# A nanobody interface with PqqD

The target was coenzyme PQQ synthesis protein D (PqqD) from Bacillota: MKIKEGYLVREIADCYIVVPVGERVIEFKGIMTLNDTGNFIWRCLTEDISYNQLLTSILDEYEIDEVTAKADLDDFIQSARESGVLEE

The starting nanobody was: QVQLQESGGGLVQAGGSLRLSCAASGRTSSIAVMGWFRQAPGTEREFVAAIIRANGETYYADSVKGRFTISIDKAKNTVYLQMNSLKPEDTAVYYCAALVLEGPISQFDYWGQGTQVTVSS

The site spanned the target's strands and a neighbouring helix. The nanobody's CDR2 lay over target R10, I12, I17 and V19, and its framework met target F28 and K29. CDR3 followed target I31 through N35 and reached the helix at F76.

Every structure and outcome here was computed, and no binding was measured. Numbering is sequential along each chain, without an antibody scheme. Each candidate carried substitutions in the current lead, initially the starting nanobody, and was compared with it.

## The strand face

The first candidate, L99F, replaced a CDR3 leucine that rested on target I31, M32 and T33. Predicted affinity declined from the starting design. No reliable pose emerged, so I could only infer that the aromatic ring was too bulky for this spot.

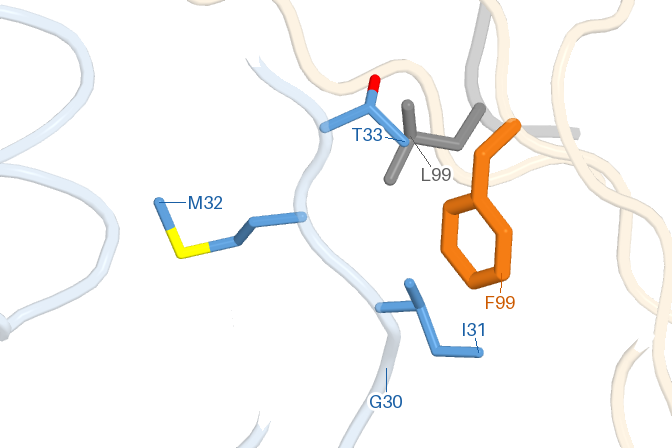
L99F beside target I31, M32 and T33, with the old side chain gray, the new one orange and target residues blue. The close-ups each come from a single predicted structure, whose polar contacts are dashed; the description keeps to bonds found in a majority of the models.

I52P changed a CDR2 isoleucine that lay against target I12 and I17. All told, this variant was predicted to bind more weakly, and its placement was uncertain. Proline may have covered the two isoleucines poorly, or its constrained backbone may have distorted the loop.

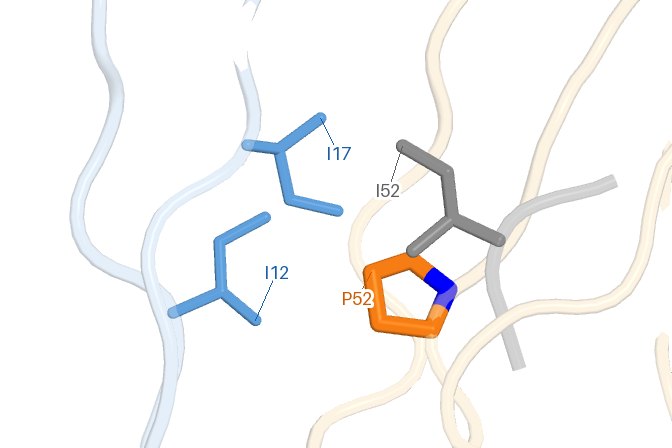
I52P beside target I12 and I17.

E57K reversed the charge of a CDR2 glutamate that formed a salt bridge with target R10. The nanobody's modelled hold was weaker, with no dependable pose. Putting a positive charge beside arginine probably exchanged attraction for repulsion.

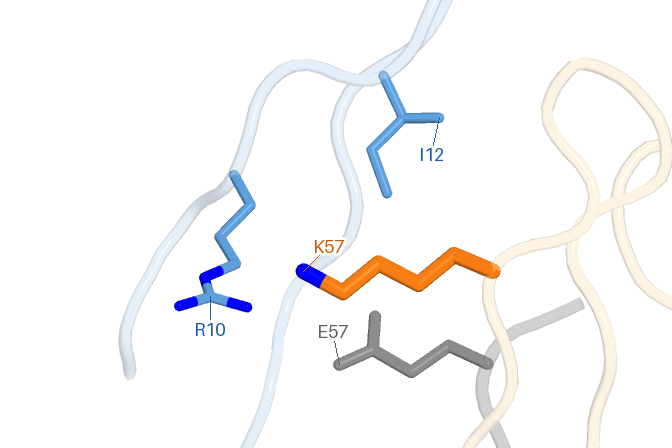
E57K near target R10 and I12.

E57Y+I105R replaced that glutamate along with a CDR3 isoleucine seated in a pocket of target M32, L34, F76 and S79. Computed affinity fell, and the complex could not be modelled with confidence. Either removing the salt bridge or pushing a charge into a largely nonpolar pocket could have been responsible.

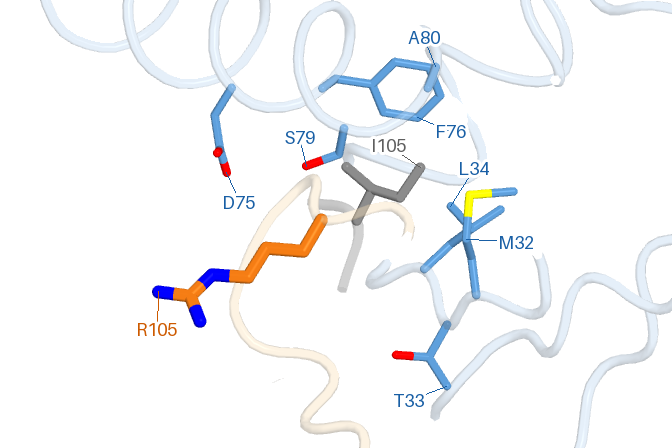
I105R laid onto the lead's pose, near target M32, L34, F76 and S79.

## CDR3 and the helical pocket

G103L added a side chain to a glycine whose backbone hydrogen-bonded to target N35. Overall, the variant was predicted to bind about the same. The hydrogen bond disappeared and leucine only grazed N35, suggesting that neither the bond nor glycine's flexibility was essential.

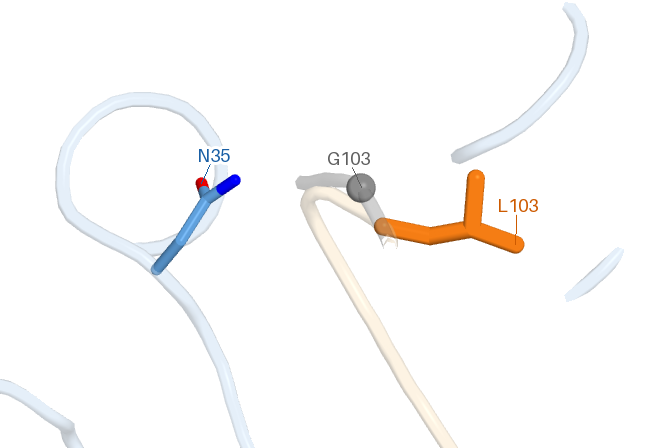
G103L beside target N35.

A32L+I52T changed a CDR1 alanine that brushed target T33 and the isoleucine covering target I12 and I17. The predicted hold was weaker, and no trustworthy pose was found. Threonine's smaller, more polar side chain may have suited that hydrophobic patch poorly, although the new leucine could also have contributed.

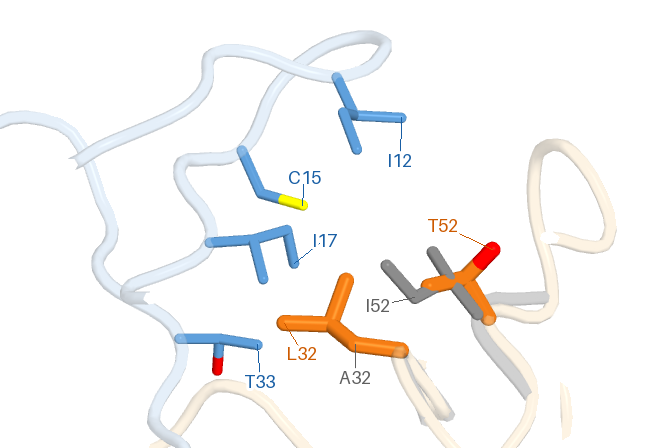
I52T+A32L laid onto the lead's pose, with target I12, C15, I17 and T33.

G103K+S106N altered the glycine bonded to target N35 and a serine whose backbone paired with that of target T33. Predicted affinity improved, and this candidate became the current lead. K103 made only glancing contact with N35, while N106 kept the backbone pairing and added a second hydrogen bond to T33. That bond was a plausible source of the gain, but the two substitutions were not separated.

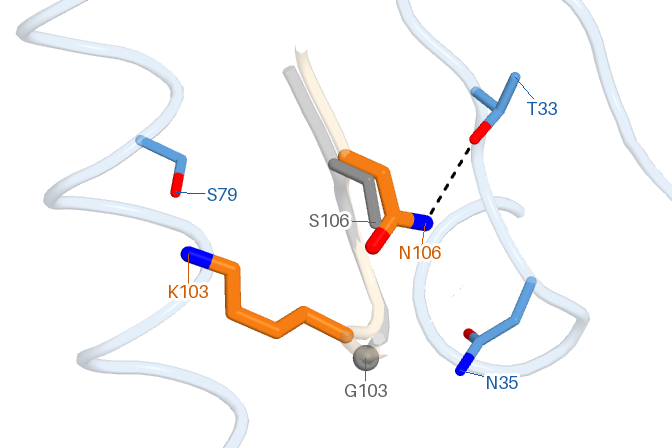
S106N+G103K near target T33, N35 and S79.

A54S+I105L replaced a CDR2 alanine at the fringe of target A13 and the pocket isoleucine, which now touched target M32, L34 and F76. On balance, the variant was predicted to bind no differently, and the lead stayed. S54 skimmed target I12 and A13. L105 kept the pocket contacts, reached target S79 and A80, and made a backbone hydrogen bond to S79. These extra contacts did not explain the flat result.

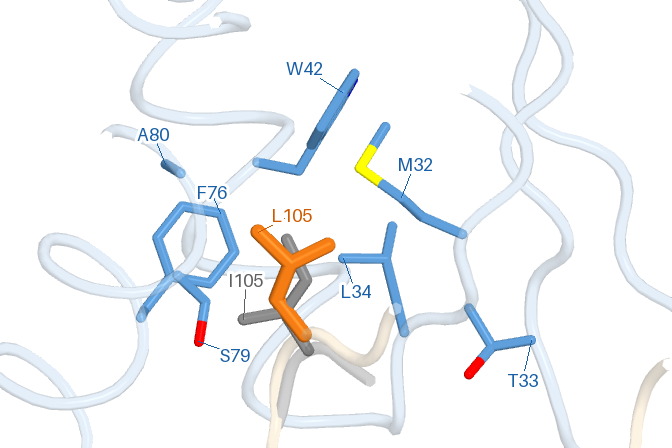
I105L among target M32, L34, F76, S79 and A80.

A32V+I105N changed the alanine lying just within reach of target C15 and T33, together with the same pocket isoleucine. The computed hold was far weaker, with no convincing pose. I suspected the cost of burying a polar amide against target M32, L34 and F76, though valine's part was unknown.

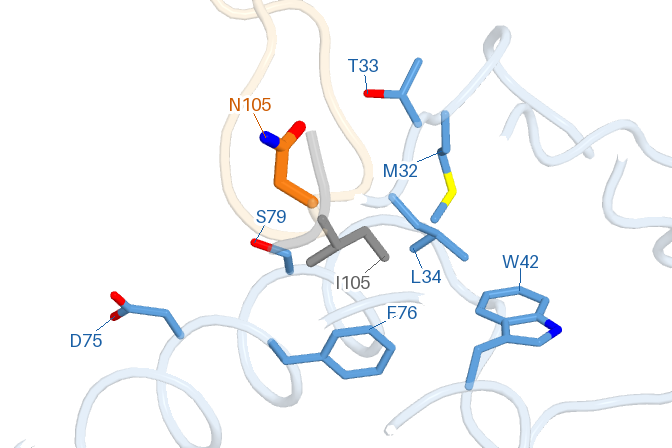
I105N laid onto the lead's pose, near target M32, L34 and F76.

L99I+I105L exchanged isomers at two positions, the first on target I31, M32 and T33 and the second in the pocket. Predicted affinity rose greatly, making this the current lead. I99 retained I31 and T33 but released M32, while L105 again reached target S79 and A80 and hydrogen-bonded to S79. Binder P104 gained contact with target F76, and binder F108 left target I31. Since I105L had made little difference alongside A54S, the gain may have come from I99 or from the two branched side chains settling the loop together.

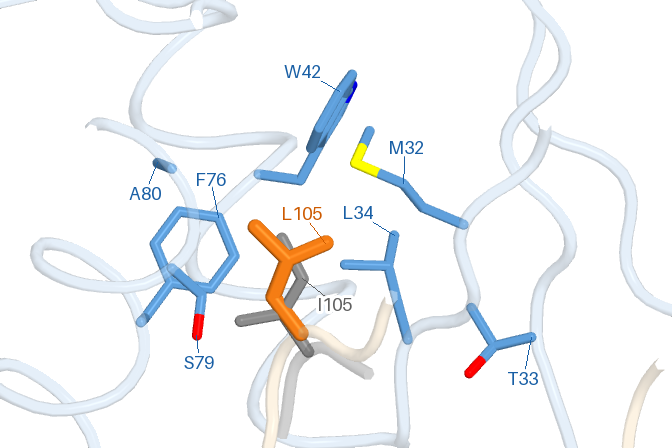
I105L in the pocket formed by target M32, L34, F76, S79 and A80.

## The CDR1 and CDR2 flanks and the pocket

A32S+Y59S replaced the alanine near target C15 and T33 and a CDR2 tyrosine that hydrogen-bonded to target R10 and lay on target V19 and I31. All told, the variant was predicted to bind far more weakly, and its pose was unreliable. Losing the tyrosine's hydrophobic bulk seemed a likely cause, though the serine at 32 could not be excluded.

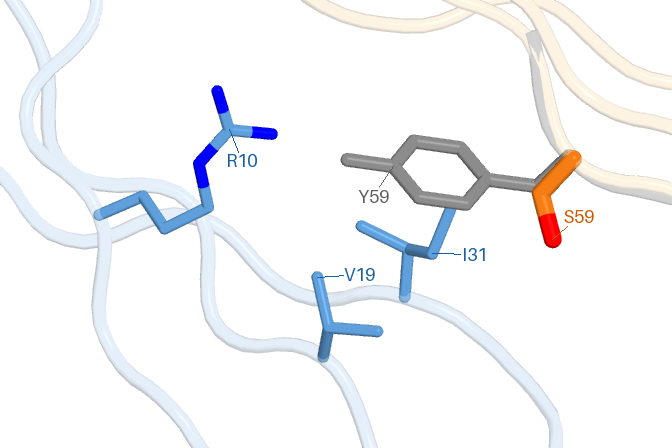
Y59S laid onto the lead's pose, with target R10, V19 and I31.

L101I+L105R changed two CDR3 leucines, one against target C15 and the other filling the pocket. The modelled hold was much weaker, with no credible placement. Both candidates carrying R105 had now declined, with different partner substitutions, which pointed to a pocket unsuited to a buried charge.

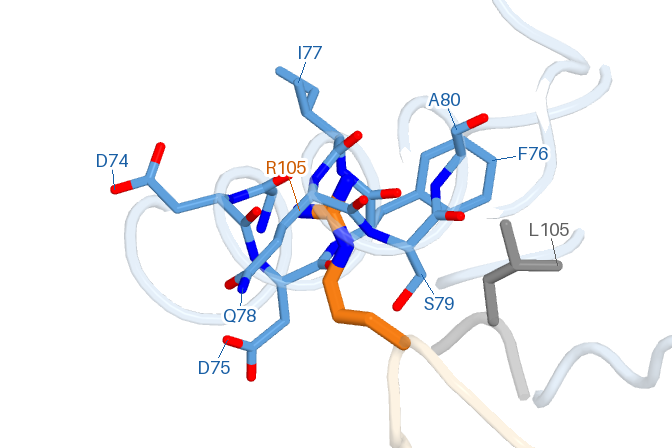
L105R laid onto the lead's pose, beside the target helix at F76, S79 and A80.

L105H+Q107I replaced the pocket leucine and a glutamine resting on target S83. Computed affinity dropped sharply, and the binding mode was uncertain. Histidine's polar ring nitrogens may have lacked partners in the pocket, or isoleucine may have fitted poorly at the helix surface.

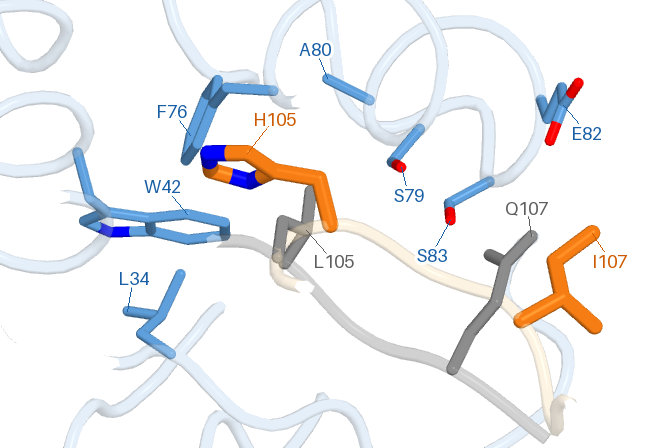
L105H+Q107I laid onto the lead's pose, near target L34, F76, S79 and S83.

Y59L replaced only the tyrosine that met target R10, V19 and I31. This variant was predicted to bind about as well as the lead and was not carried forward. Leucine gave up those contacts and lay against target F28 instead. Apparently the hydrogen bond to R10 was dispensable when a sizeable hydrophobic side chain remained.

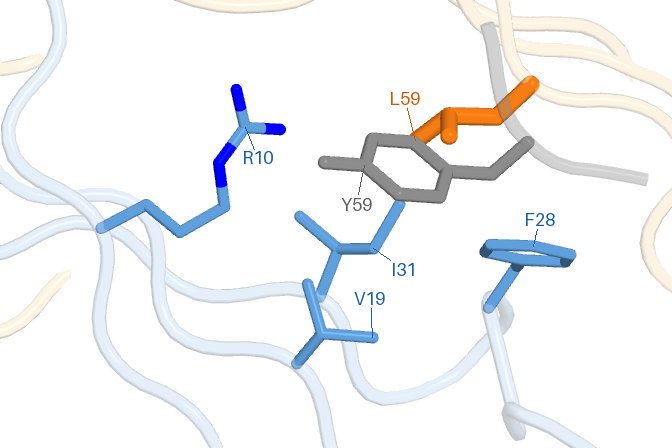
Y59L among target R10, V19, F28 and I31.

N55K+N106S changed a CDR2 asparagine lying on target I12 and reverted the asparagine bonded to target T33. The predicted hold was essentially unchanged, so the lead remained. K55 still touched I12, and S106 kept only the backbone pairing with T33. Unless lysine compensated, the extra hydrogen bond mattered little here, which weakened my explanation for G103K+S106N.

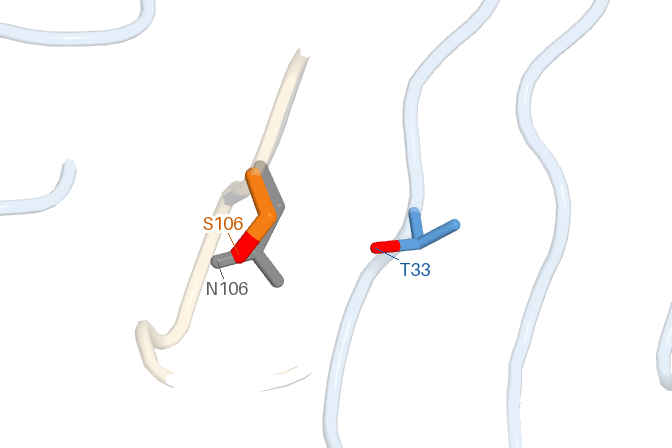
N106S beside target T33.

L101S+L105F replaced the leucine on target C15 and the leucine in the pocket. Predicted affinity showed no real departure from the lead, which was kept. S101 traded C15 for a hydrogen bond to target T33, and binder F108 regained target I31. F105 retained the pocket packing and extended to target W42, S83 and V85, but lost the hydrogen bond to S79. The pocket evidently had room for a nonpolar ring, although gains and losses may have cancelled.

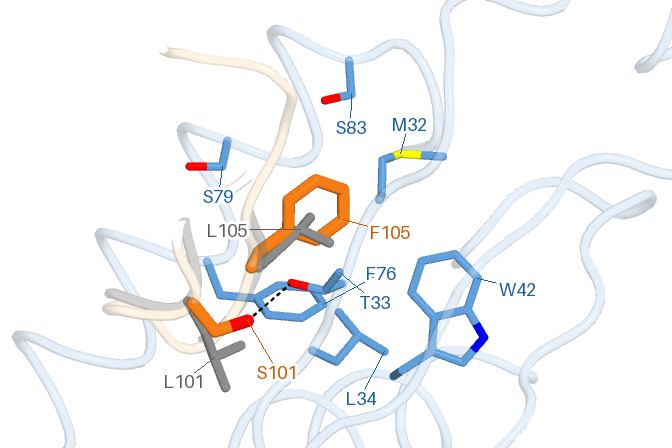
L105F+L101S with target M32, T33, L34, W42, F76 and S83.

A32R lengthened the CDR1 alanine that had only brushed target C15 and T33. The variant was predicted to bind more strongly and became the current lead. Arginine formed a salt bridge with target D14 and lay along C15, while binder N106 gained a further hydrogen bond to the backbone of target T33. The likely advantage was reach combined with complementary charge, which leucine, valine and serine could not have offered.

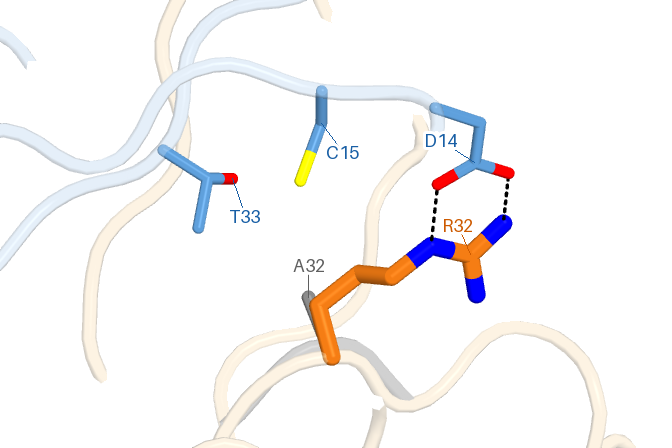
A32R near target D14, C15 and T33.

L105I+N106S restored two starting residues, replacing the pocket leucine and the asparagine that anchored on target T33. The computed hold was weaker. I105 touched only target M32, L34 and F76, losing S79 and A80, and S106 kept just its backbone pairing. Binder F47 and Y59 also lost target F28, and binder P104 lost target F76. Because N106S had been tolerated alongside N55K, I suspected the pocket substitution more, though this pair could not settle it.

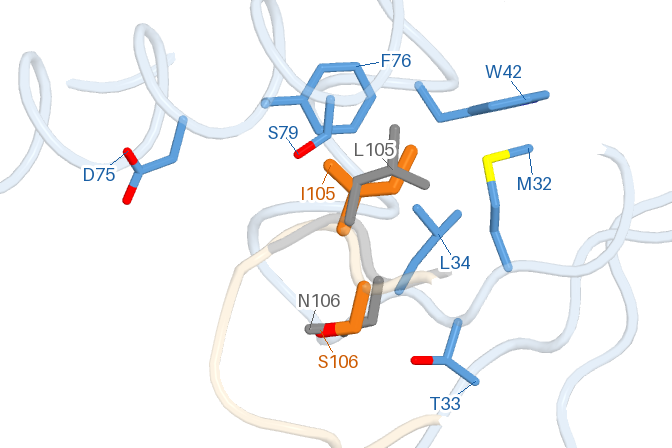
L105I+N106S near target M32, T33, L34, F76 and S79.

## The interface as a whole

The best design was the A32R candidate, carrying A32R+L99I+G103K+I105L+S106N relative to the start. It had a confidently modelled interface and far stronger predicted binding than the starting nanobody.

Its sequence was: QVQLQESGGGLVQAGGSLRLSCAASGRTSSIRVMGWFRQAPGTEREFVAAIIRANGETYYADSVKGRFTISIDKAKNTVYLQMNSLKPEDTAVYYCAAIVLEKPLNQFDYWGQGTQVTVSS

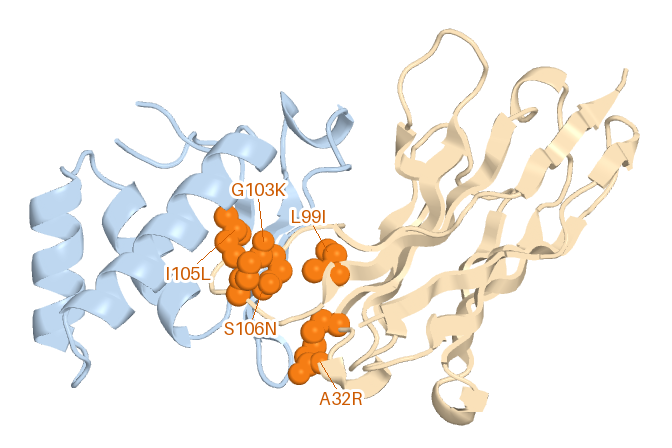
The final complex, with the target pale blue, the binder pale orange and side chains that differ from the start shown as orange spheres.

The predictions favored a CDR3 whose backbone paired with target N35 and T33 through binder positions 104 and 106, with a hydrophobic side chain at 105 in the pocket of target M32, L34 and F76. Leucine served in the best design and phenylalanine was accommodated, whereas every candidate with arginine, asparagine or histidine there declined, always alongside another substitution. At binder 99, over target I31 and T33, the models preferred a branched aliphatic residue to phenylalanine.

Around that core, they favored complementary charges, with binder R32 facing target D14 and binder E57 facing target R10. They also favored isoleucine at binder 52 over target I12 and I17, and tyrosine or leucine at 59. Binder 103 was permissive, and the benefit of asparagine at 106 remained uncertain. The changes to avoid, on these predictions, were lysine at 57, proline at 52, an aromatic ring at 99 and, probably, polar side chains in the pocket.